A glutamate midway along a helix, with a valine and a leucine a turn beyond it, marked the site on the target, a DUF7660 domain-containing protein from Pseudomonadota. The binder was an antibody Fv. All structures and binding outcomes here were computed, and none was measured.

Target: MSFERVRDIQTKEDLADFVGEFREGLVLNPNDWENPDLERFLAAMEAWIRSIDMYAKNSGDNEVISPSWSTFAKILCASKVYE

Starting Fv: VH: EVQLQQSGPELVQPGASVKISCKTSGYTGKFYVIHWVKQSHGKSLEWIGGIFVSDGKTSYKQSFKDKATLTVDKSSSTAYMELNSLTSEDSAVYYCATLGLAYWGQGTLVTVSA VL: DILLTQSPAILSVSPGERVSFSCRASQSTSLALHWFQQRINGSPRLLIEYTSILASGIPSRFSGSGSGTDFTLTINSVESEDIADYYCQQGERSTYTFGSGTKLEIK

Co-folded model of the target and the binder:
Amino acid sequence: MSFERVRDIQTKEDLADFVGEFREGLVLNPNDWENPDLERFLAAMEAWIRSIDMYAKNSGDNEVISPSWSTFAKILCASKVYE
Amino acid sequence: EVQLQQSGPELVQPGASVKISCKTSGYTGKFYVIHWVKQSHGKSLEWIGGIFVSDGKTSYKQSFKDKATLTVDKSSSTAYMELNSLTSEDSAVYYCATLGLAYWGQGTLVTVSA
Amino acid sequence: DILLTQSPAILSVSPGERVSFSCRASQSTSLALHWFQQRINGSPRLLIEYTSILASGIPSRFSGSGSGTDFTLTINSVESEDIADYYCQQGERSTYTFGSGTKLEIK
């Protein structure tokens, strides 16, 4: 999966704008979501976070192992689709 | 403060197309949806569709999928709606709105003359 | 799609009176129901978001409540500037839906 769209999020304001758009995506394009309900979304989030070191190694994206607004946005994007 | 400025009124013939613009100013973020809404004279508001400015993804109400086409030019912060194959039923005021539906343009009157 | 039915179509009240606008959904829905004001020849203006949250710049005489299928917009003491049409709006399952509207008239 690609996180190019959220890579540049550096502020809480940018993150809030992204979350707003992300929420509208659930309303307007629900069929794009593998995990559209809260329980499944949180389960996918937990699973992805527990495996994030393996993702970093396989993708070369080492920024995800450090806390940042961009990392949080990537976790949200992964939670939408991760199975 | 966020402002949406729409193009001016259009008088068009049946069967023609029209393209309405909506320019966003006073907002520097990149994650927003431009919504389009139809209001026929004396009637309620009807959502047409939306375009996600960050990636150009669109969503349409089913009844407008063959009527409206939404595009965006990110460099000018301008969204567009094209209405095709116009009939008198398309005569309405068309609004754009963003940040949910918190900010609205002034509306664009489209009149399809017989 | 969820249908939003507003009643009555017209409310006629005197200045200073309390008025309530009803919005009924055809199915039980989330609290993501919003209210808009539209003055004659004006654009819609957001009043209330998420059933009860007052939008920025909106006077405190406006309030919202409800859940399930029944939602209410209230103006505690009507002013002449409140002459407008009022719409409820719901976004759920691939579309945004607006109610039929209620016109407020001031005697």
């Amino acid at each position: 999966m690609s996180f190019e769209r959220v890579r540049d999020i550096q502020t809480k304001e940018d993150l809030a704008d992204f979350v707003g758009e992300f929420r509208e995506g659930l309303v307007l394009n629900p069929n794009d979501w593998e995990n559209p309900d809260l329980e499944r979304f949180l389960a996918a989030m937990e699973a992805w976070i527990r495996s994030i070191d393996m993702y970093a190694k396989n993708s070369g994206d080492n920024e995800v192992i450090s806390p940042s607004w961009s990392t949080f946005a990537k976790i949200l994007c992964a939670s939408k689709v991760y199975e | 403060e966020v402002q949406l400025q729409q193009s001016g009124p259009e008088l068009v013939q049946p069967g023609a197309s029209v393209k309405i613009s909506c320019k966003t100013s006073g907002y520097t973020g990149k994650f927003y949806v431009i919504h389009w809404v139809k209001q026929s004279h004396g009637k309620s508001l009807e959502w047409i569709g939306g375009i996600f400015v960050s990636d150009g993804k669109t969503s349409y109400k089913q009844s407008f999928k063959d009527k409206a086409t939404l595009t965006v030019d990110k460099s000018s912060s301008t969204a567009y709606m094209e209405l095709n194959s116009l009939t008198s039923e398309d005569s309405a005021v068309y609004y754009c709105a963003t940040l949910g539906l918190a900010y609205w343009g002034q509306g664009t009157l489209v009149t399809v003359s017989a | 799609d969820i249908l939003l039915t507003q009643s009555p179509a017209i409310l006629s009240v005197s200045p200073g009176e309390r008025v309530s606008f009803s919005c009924r959904a055809s199915q039980s829905t989330s609290l993501a129901l919003h209210w808009f004001q539209q003055r004659i020849n004006g654009s819609p203006r957001l009043l209330i978001e998420y059933t009860s949250i007052l939008a920025s710049g909106i006077p405190s005489r406006f309030s919202g409540s409800g859940s399930g299928t029944d939602f209410t917009l209230t103006i505690n003491s009507v002013e002449s500037e409140d002459i407008a049409d009022y719409y409820c709006q719901q976004g759920e399952r691939s579309t945004y839906t607006f109610g039929s509207g209620t016109k407020l008239e001031i005697k």

Binder residues carry H: (heavy) or L: (light) and are numbered sequentially along each chain; target residues have no prefix. Each variant was built on and compared with the template, the best design so far, which only an improvement replaced.

H:Val33Lys changed a CDR-H1 valine that rested against Glu24. The prediction classed it as strongly affinity-reducing. No reliable binding mode emerged; lysine may have been too long for this space, despite its complementary charge.

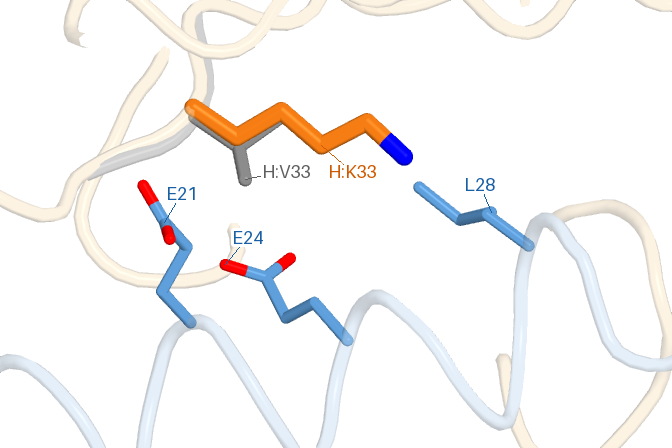
H:Val33Lys overlaid on the template's pose near Glu21, Glu24 and Leu28, with the old side chain gray, the new one orange and target residues blue. Dashes in these pictures mark polar contacts in a single prediction; a bond that most other predictions lack is treated as absent in the text.

L:Glu92Arg reversed a CDR-L3 charge that only grazed Val27. This variant was expected to bind about as tightly as the template. Arginine stayed equally peripheral, which probably made its charge unimportant.

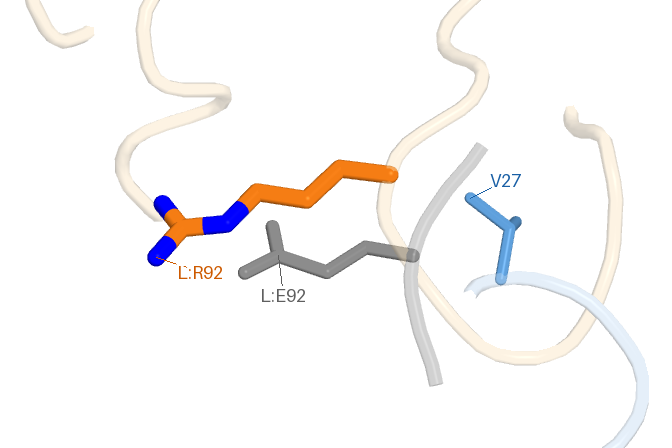
L:Glu92Arg beside Val27.

H:Gly100Val + L:Ser94Tyr replaced a CDR-H3 glycine that scarcely reached Glu24 and a CDR-L3 serine hydrogen-bonded to Val27, backbone to backbone. Predicted binding was about as tight as before. Valine met Glu24, and tyrosine kept the backbone bond while reaching Pro30 and bonding to Asn31, yet the added contacts brought no evident benefit.

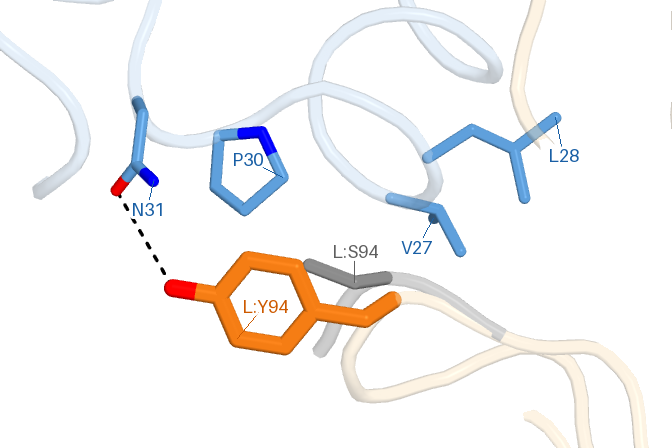
L:Ser94Tyr with Val27, Pro30 and Asn31.

H:Gly100Thr + L:Tyr96His altered the same glycine and a CDR-L3 tyrosine that hydrogen-bonded to Glu24 and lay against Val27 and Leu28. Together they appeared to disfavor binding in the model. Threonine bonded to Glu21 and histidine to Glu24, but the tyrosine's hydrophobic contacts vanished and CDR-H1 lost hold of Ile9 and Asp17. The new polar contacts probably could not repay those losses.

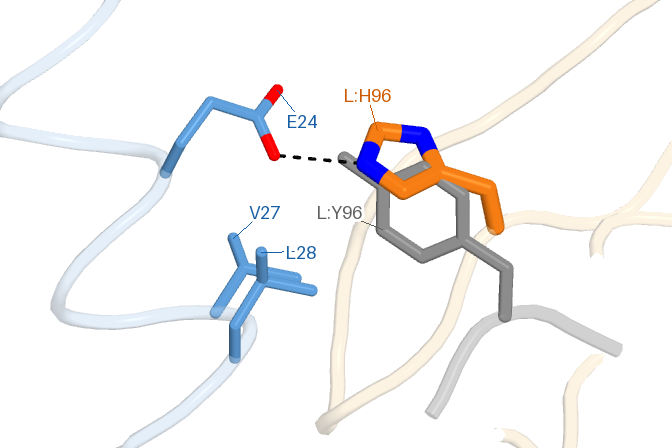
L:Tyr96His with Glu24, Val27 and Leu28.

L:Ser94Glu put an acid at the position backbone-bonded to Val27. The modelled binder held on about as well as the template. The bond persisted, as main-chain bonds often do after mutation, and a new contact with Pro30 seemed to add little.

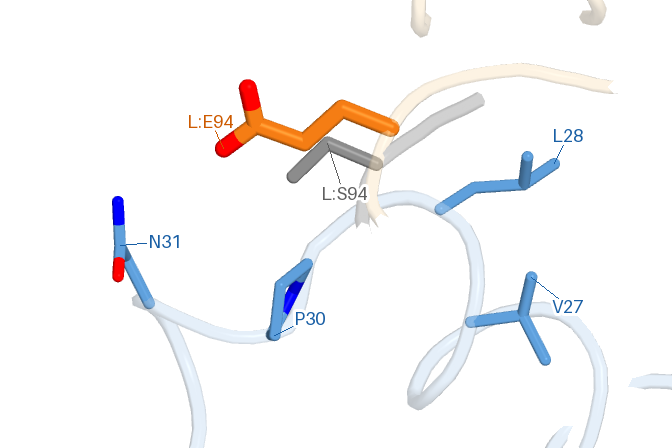
L:Ser94Glu with Val27 and Pro30.

H:Lys57Tyr + L:Ser94Leu changed that serine along with a CDR-H2 lysine that touched Asn29 and formed a salt bridge with Asp32. The pair was computed to be affinity-reducing. Leucine kept the backbone bond and reached Pro30, while tyrosine offered Asp32 a neutral hydrogen bond. Losing the charge pair was a plausible cost, although leucine could have contributed.

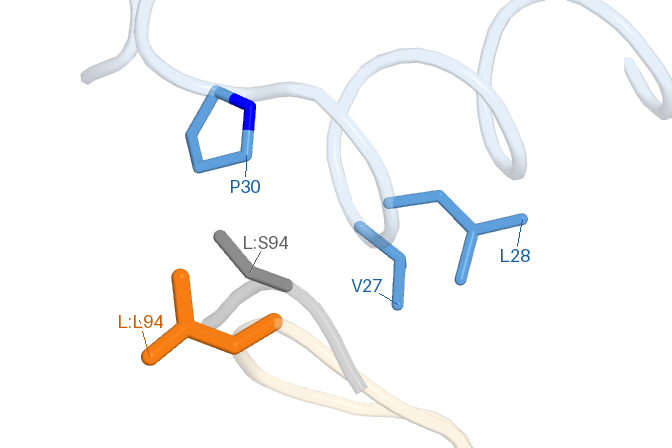
L:Ser94Leu with Val27, Leu28 and Pro30.

H:Gly100Arg placed a long, positive side chain where glycine had skimmed Glu24. This variant was expected to bind more tightly, and it became the template. Arginine lay against Glu24 and formed a salt bridge with it. Better filling of the space, charge pairing or both apparently outweighed repulsion from nearby Arg23.

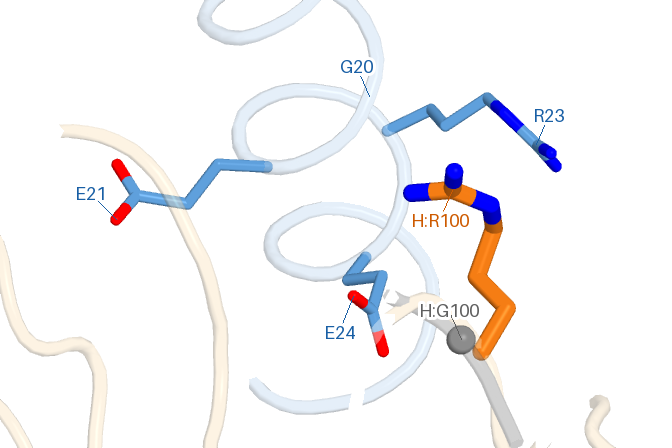
H:Gly100Arg with Gly20, Glu21, Arg23 and Glu24.

L:Gly91Gln + L:Tyr96Ser enlarged a CDR-L3 residue that brushed Val27 and shortened the tyrosine spanning Glu24, Val27 and Leu28. The binder was predicted to bind about as tightly. Serine made no lasting contact, but glutamine settled against Val27, perhaps compensating for the missing ring.

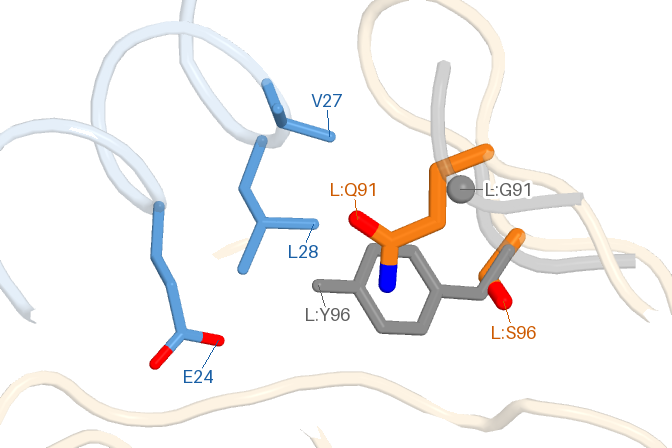
L:Gly91Gln + L:Tyr96Ser with Glu24, Val27 and Leu28.

H:Phe31Leu + H:Tyr32Phe changed neighbors in CDR-H1. The phenylalanine nestled among Arg5, Val6, Ile9, Asp17, Phe18 and Glu21, and the tyrosine's backbone bonded to Glu21. In the model, the pair strongly disfavored binding. The backbone bond survived, but leucine reached only Phe18 and Glu21, and H:Arg100 lost its salt bridge. An underfilled pocket was a likely cause, though neither mutation was tried alone.

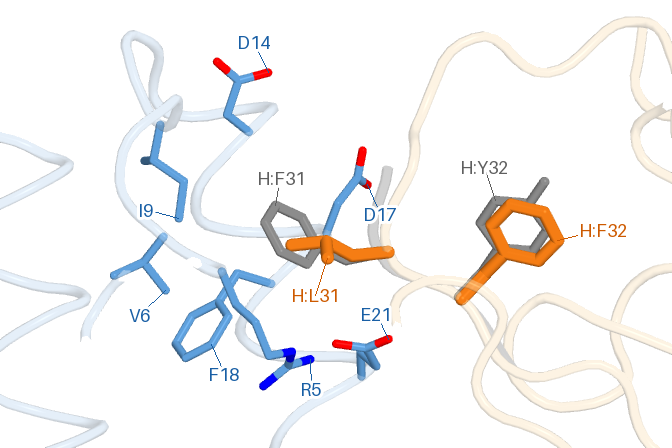
H:Phe31Leu + H:Tyr32Phe with Arg5, Ile9, Asp17, Phe18 and Glu21.

L:Arg93Gln + L:Ser94Gly replaced a CDR-L3 arginine at the fringe of Val27 and the serine bonded to that valine's backbone. This binder was predicted to stick better, and both mutations were carried forward. Glycine preserved the bond, and glutamine only grazed Val27 and Pro30, so the contacts did not explain the gain.

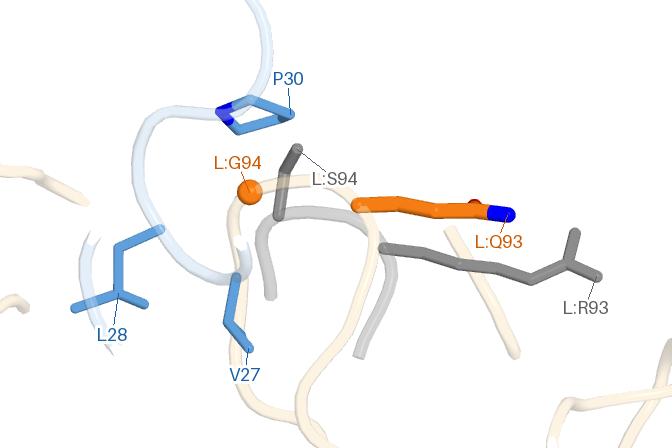
L:Arg93Gln + L:Ser94Gly with Val27, Leu28 and Pro30.

H:Phe52Asp + L:Gly94Gln exchanged a CDR-H2 ring covering Glu21, Glu24, Gly25 and Leu28, together with the glycine bonded to Val27. The computed effect was strongly affinity-reducing. The complex could not be modelled with confidence, but putting a carboxylate beside the target's glutamates plausibly traded packing for repulsion.

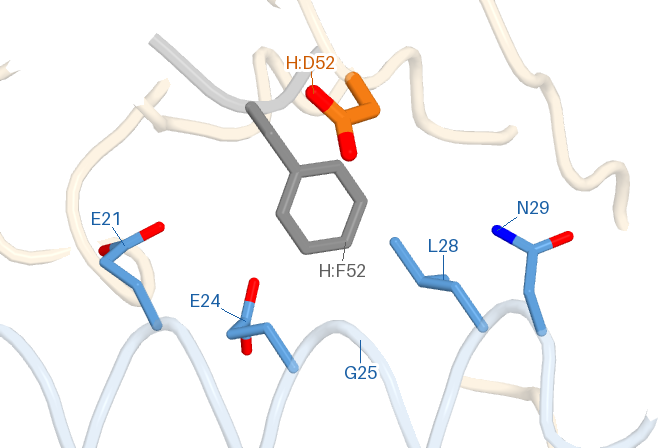
H:Phe52Asp with Glu21, Glu24, Gly25 and Leu28.

H:Arg100Pro + L:Glu92Ala removed the arginine, which now contacted Gly20 and Arg23 as well as pairing with Glu24, and the glutamate grazing Val27. The variant was expected to bind about as tightly as the template. Proline leaned on Glu24, and alanine remained marginal. The salt bridge thus seemed replaceable, perhaps because proline stiffened the loop.

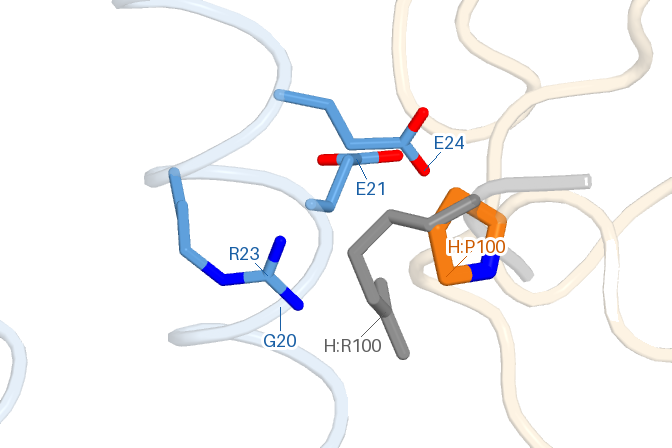
H:Arg100Pro with Gly20, Arg23 and Glu24.

H:Phe31Asn + L:Glu92Arg replaced the ring lodged among Arg5, Ile9, Asp17, Phe18 and Glu21 and reversed the charge near Val27. The binder was predicted to bind less tightly. Asparagine fell short of Arg5 and Ile9, and H:Ser54 lost its bond to Arg5. Because L:Glu92Arg alone had been neutral on an earlier template, the missing ring was the likelier cause.

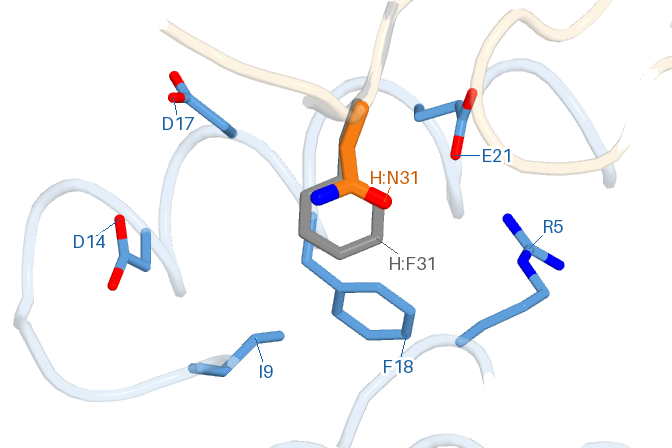
H:Phe31Asn with Arg5, Ile9, Asp17, Phe18 and Glu21.

H:Phe31Tyr + L:Ile53Asn added a hydroxyl to that same ring and changed a CDR-L2 residue with no persistent target contact. The pair favored binding in the model and entered the template. Tyrosine retained the ring's contacts and hydrogen-bonded to the Arg5 backbone, while asparagine stayed unengaged. The new bond was a reasonable explanation, though its effect was not isolated.

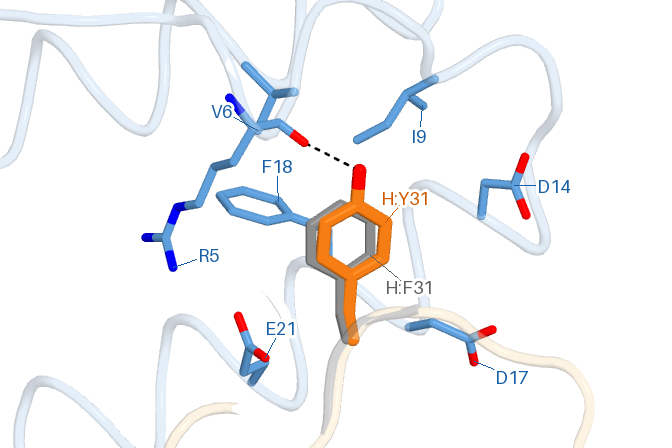
H:Phe31Tyr with Arg5, Ile9, Asp17, Phe18 and Glu21.

L:Glu92Met + L:Gly94Ile put hydrophobic side chains at the positions that respectively grazed and backbone-bonded to Val27. This binder was predicted to stick less well. Those contacts remained, but H:Lys57 slipped from Asn29 and H:Arg100 no longer rested against Gly20. Exchanging flexible glycine for branched isoleucine may have shifted the fit.

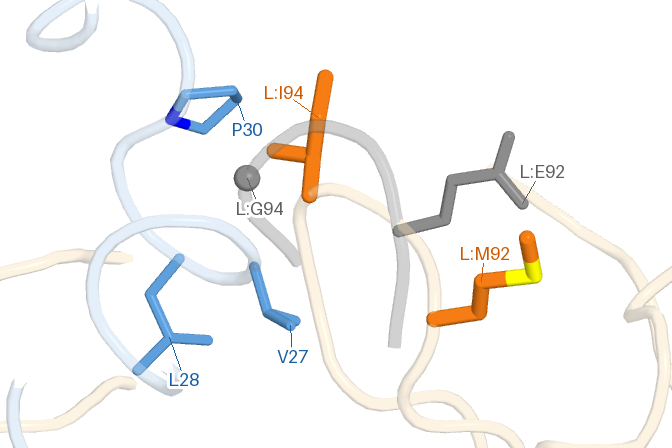
L:Glu92Met + L:Gly94Ile with Val27, Leu28 and Pro30.

H:Tyr31Gln + H:Thr58Ile replaced the pocket tyrosine bonded to Arg5 and a CDR-H2 threonine that hardly met Asn29. The prediction was strongly affinity-reducing. Isoleucine stayed peripheral, while glutamine kept the hydrogen bond but lost packing against Arg5 and Ile9. The bond was apparently no substitute for the ring.

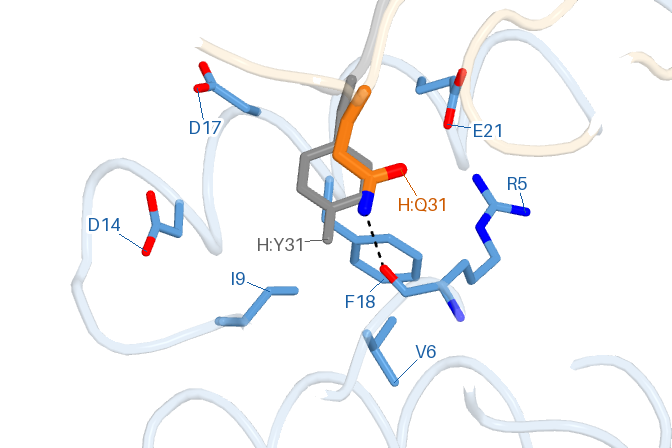
H:Tyr31Gln with Arg5, Ile9, Asp17, Phe18 and Glu21.

H:Tyr32Leu + H:Ser59Gly changed the tyrosine whose backbone bonded to Glu21 and a CDR-H2 serine that touched Leu28 and bonded to its backbone. The variant was expected to bind far more weakly. Those bonds disappeared, and H:Phe52 drew away from Glu24. Despite new contacts elsewhere with Leu28 and Asn29, the heavy-chain loops probably sat less well on the helix.

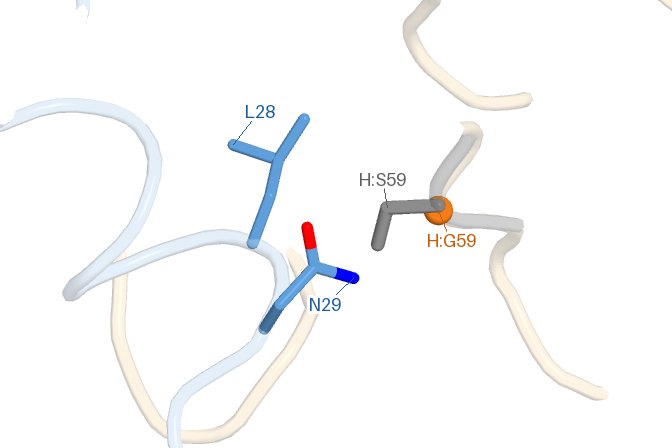
H:Ser59Gly with Leu28 and Asn29.

H:Val33Thr + L:Tyr96Gln substituted polar residues for the valine against Glu24 and the tyrosine spanning Glu24, Val27 and Leu28. Predicted binding was less tight. Threonine gained a hydrogen bond to Glu24, but glutamine retained only the contact with Leu28. Reduced nonpolar packing at either position could have been responsible.

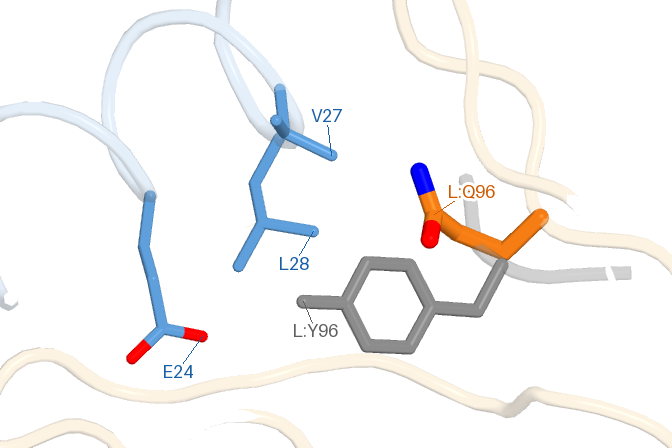
L:Tyr96Gln with Glu24, Val27 and Leu28.

The best design overall carried H:Phe31Tyr + H:Gly100Arg + L:Ile53Asn + L:Arg93Gln + L:Ser94Gly. It was predicted to bind far better than the starting Fv, through a confidently modelled interface.

Final Fv: VH: EVQLQQSGPELVQPGASVKISCKTSGYTGKYYVIHWVKQSHGKSLEWIGGIFVSDGKTSYKQSFKDKATLTVDKSSSTAYMELNSLTSEDSAVYYCATLRLAYWGQGTLVTVSA VL: DILLTQSPAILSVSPGERVSFSCRASQSTSLALHWFQQRINGSPRLLIEYTSNLASGIPSRFSGSGSGTDFTLTINSVESEDIADYYCQQGEQGTYTFGSGTKLEIK

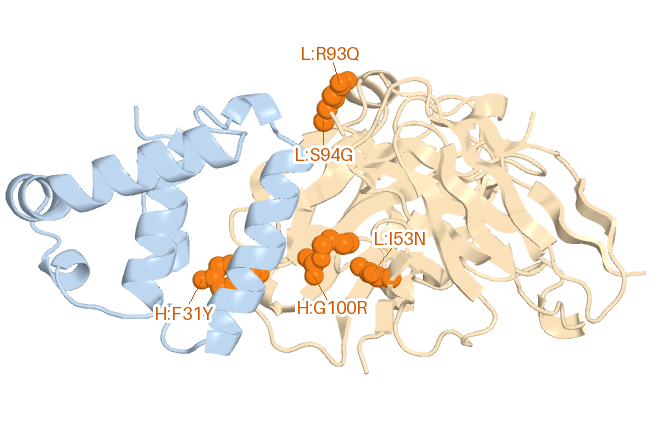
The final complex, with the target pale blue, the binder pale orange and side chains that differ from the start as orange spheres.

The predictions favored an aromatic ring at H:31 reaching Arg5, Ile9 and Phe18, preferably a tyrosine that could also bond to the Arg5 backbone. Around Glu24 and Leu28 they favored compact H:Val33 and the rings of H:Phe52 and L:Tyr96, although the last was dispensable alongside L:Gln91. Arginine suited H:100, with proline comparable in a paired variant. The best design also kept H:Tyr32 and H:Ser59 bonded to the helix, H:Lys57 paired with Asp32, and glycine at L:94, where the backbone held Val27. Charge at L:92 mattered little. The changes to avoid, on these predictions, were nonaromatic residues at H:31, a long charged side chain at H:33 and, judging from paired mutations, an acid at H:52 or a branched aliphatic residue at L:94.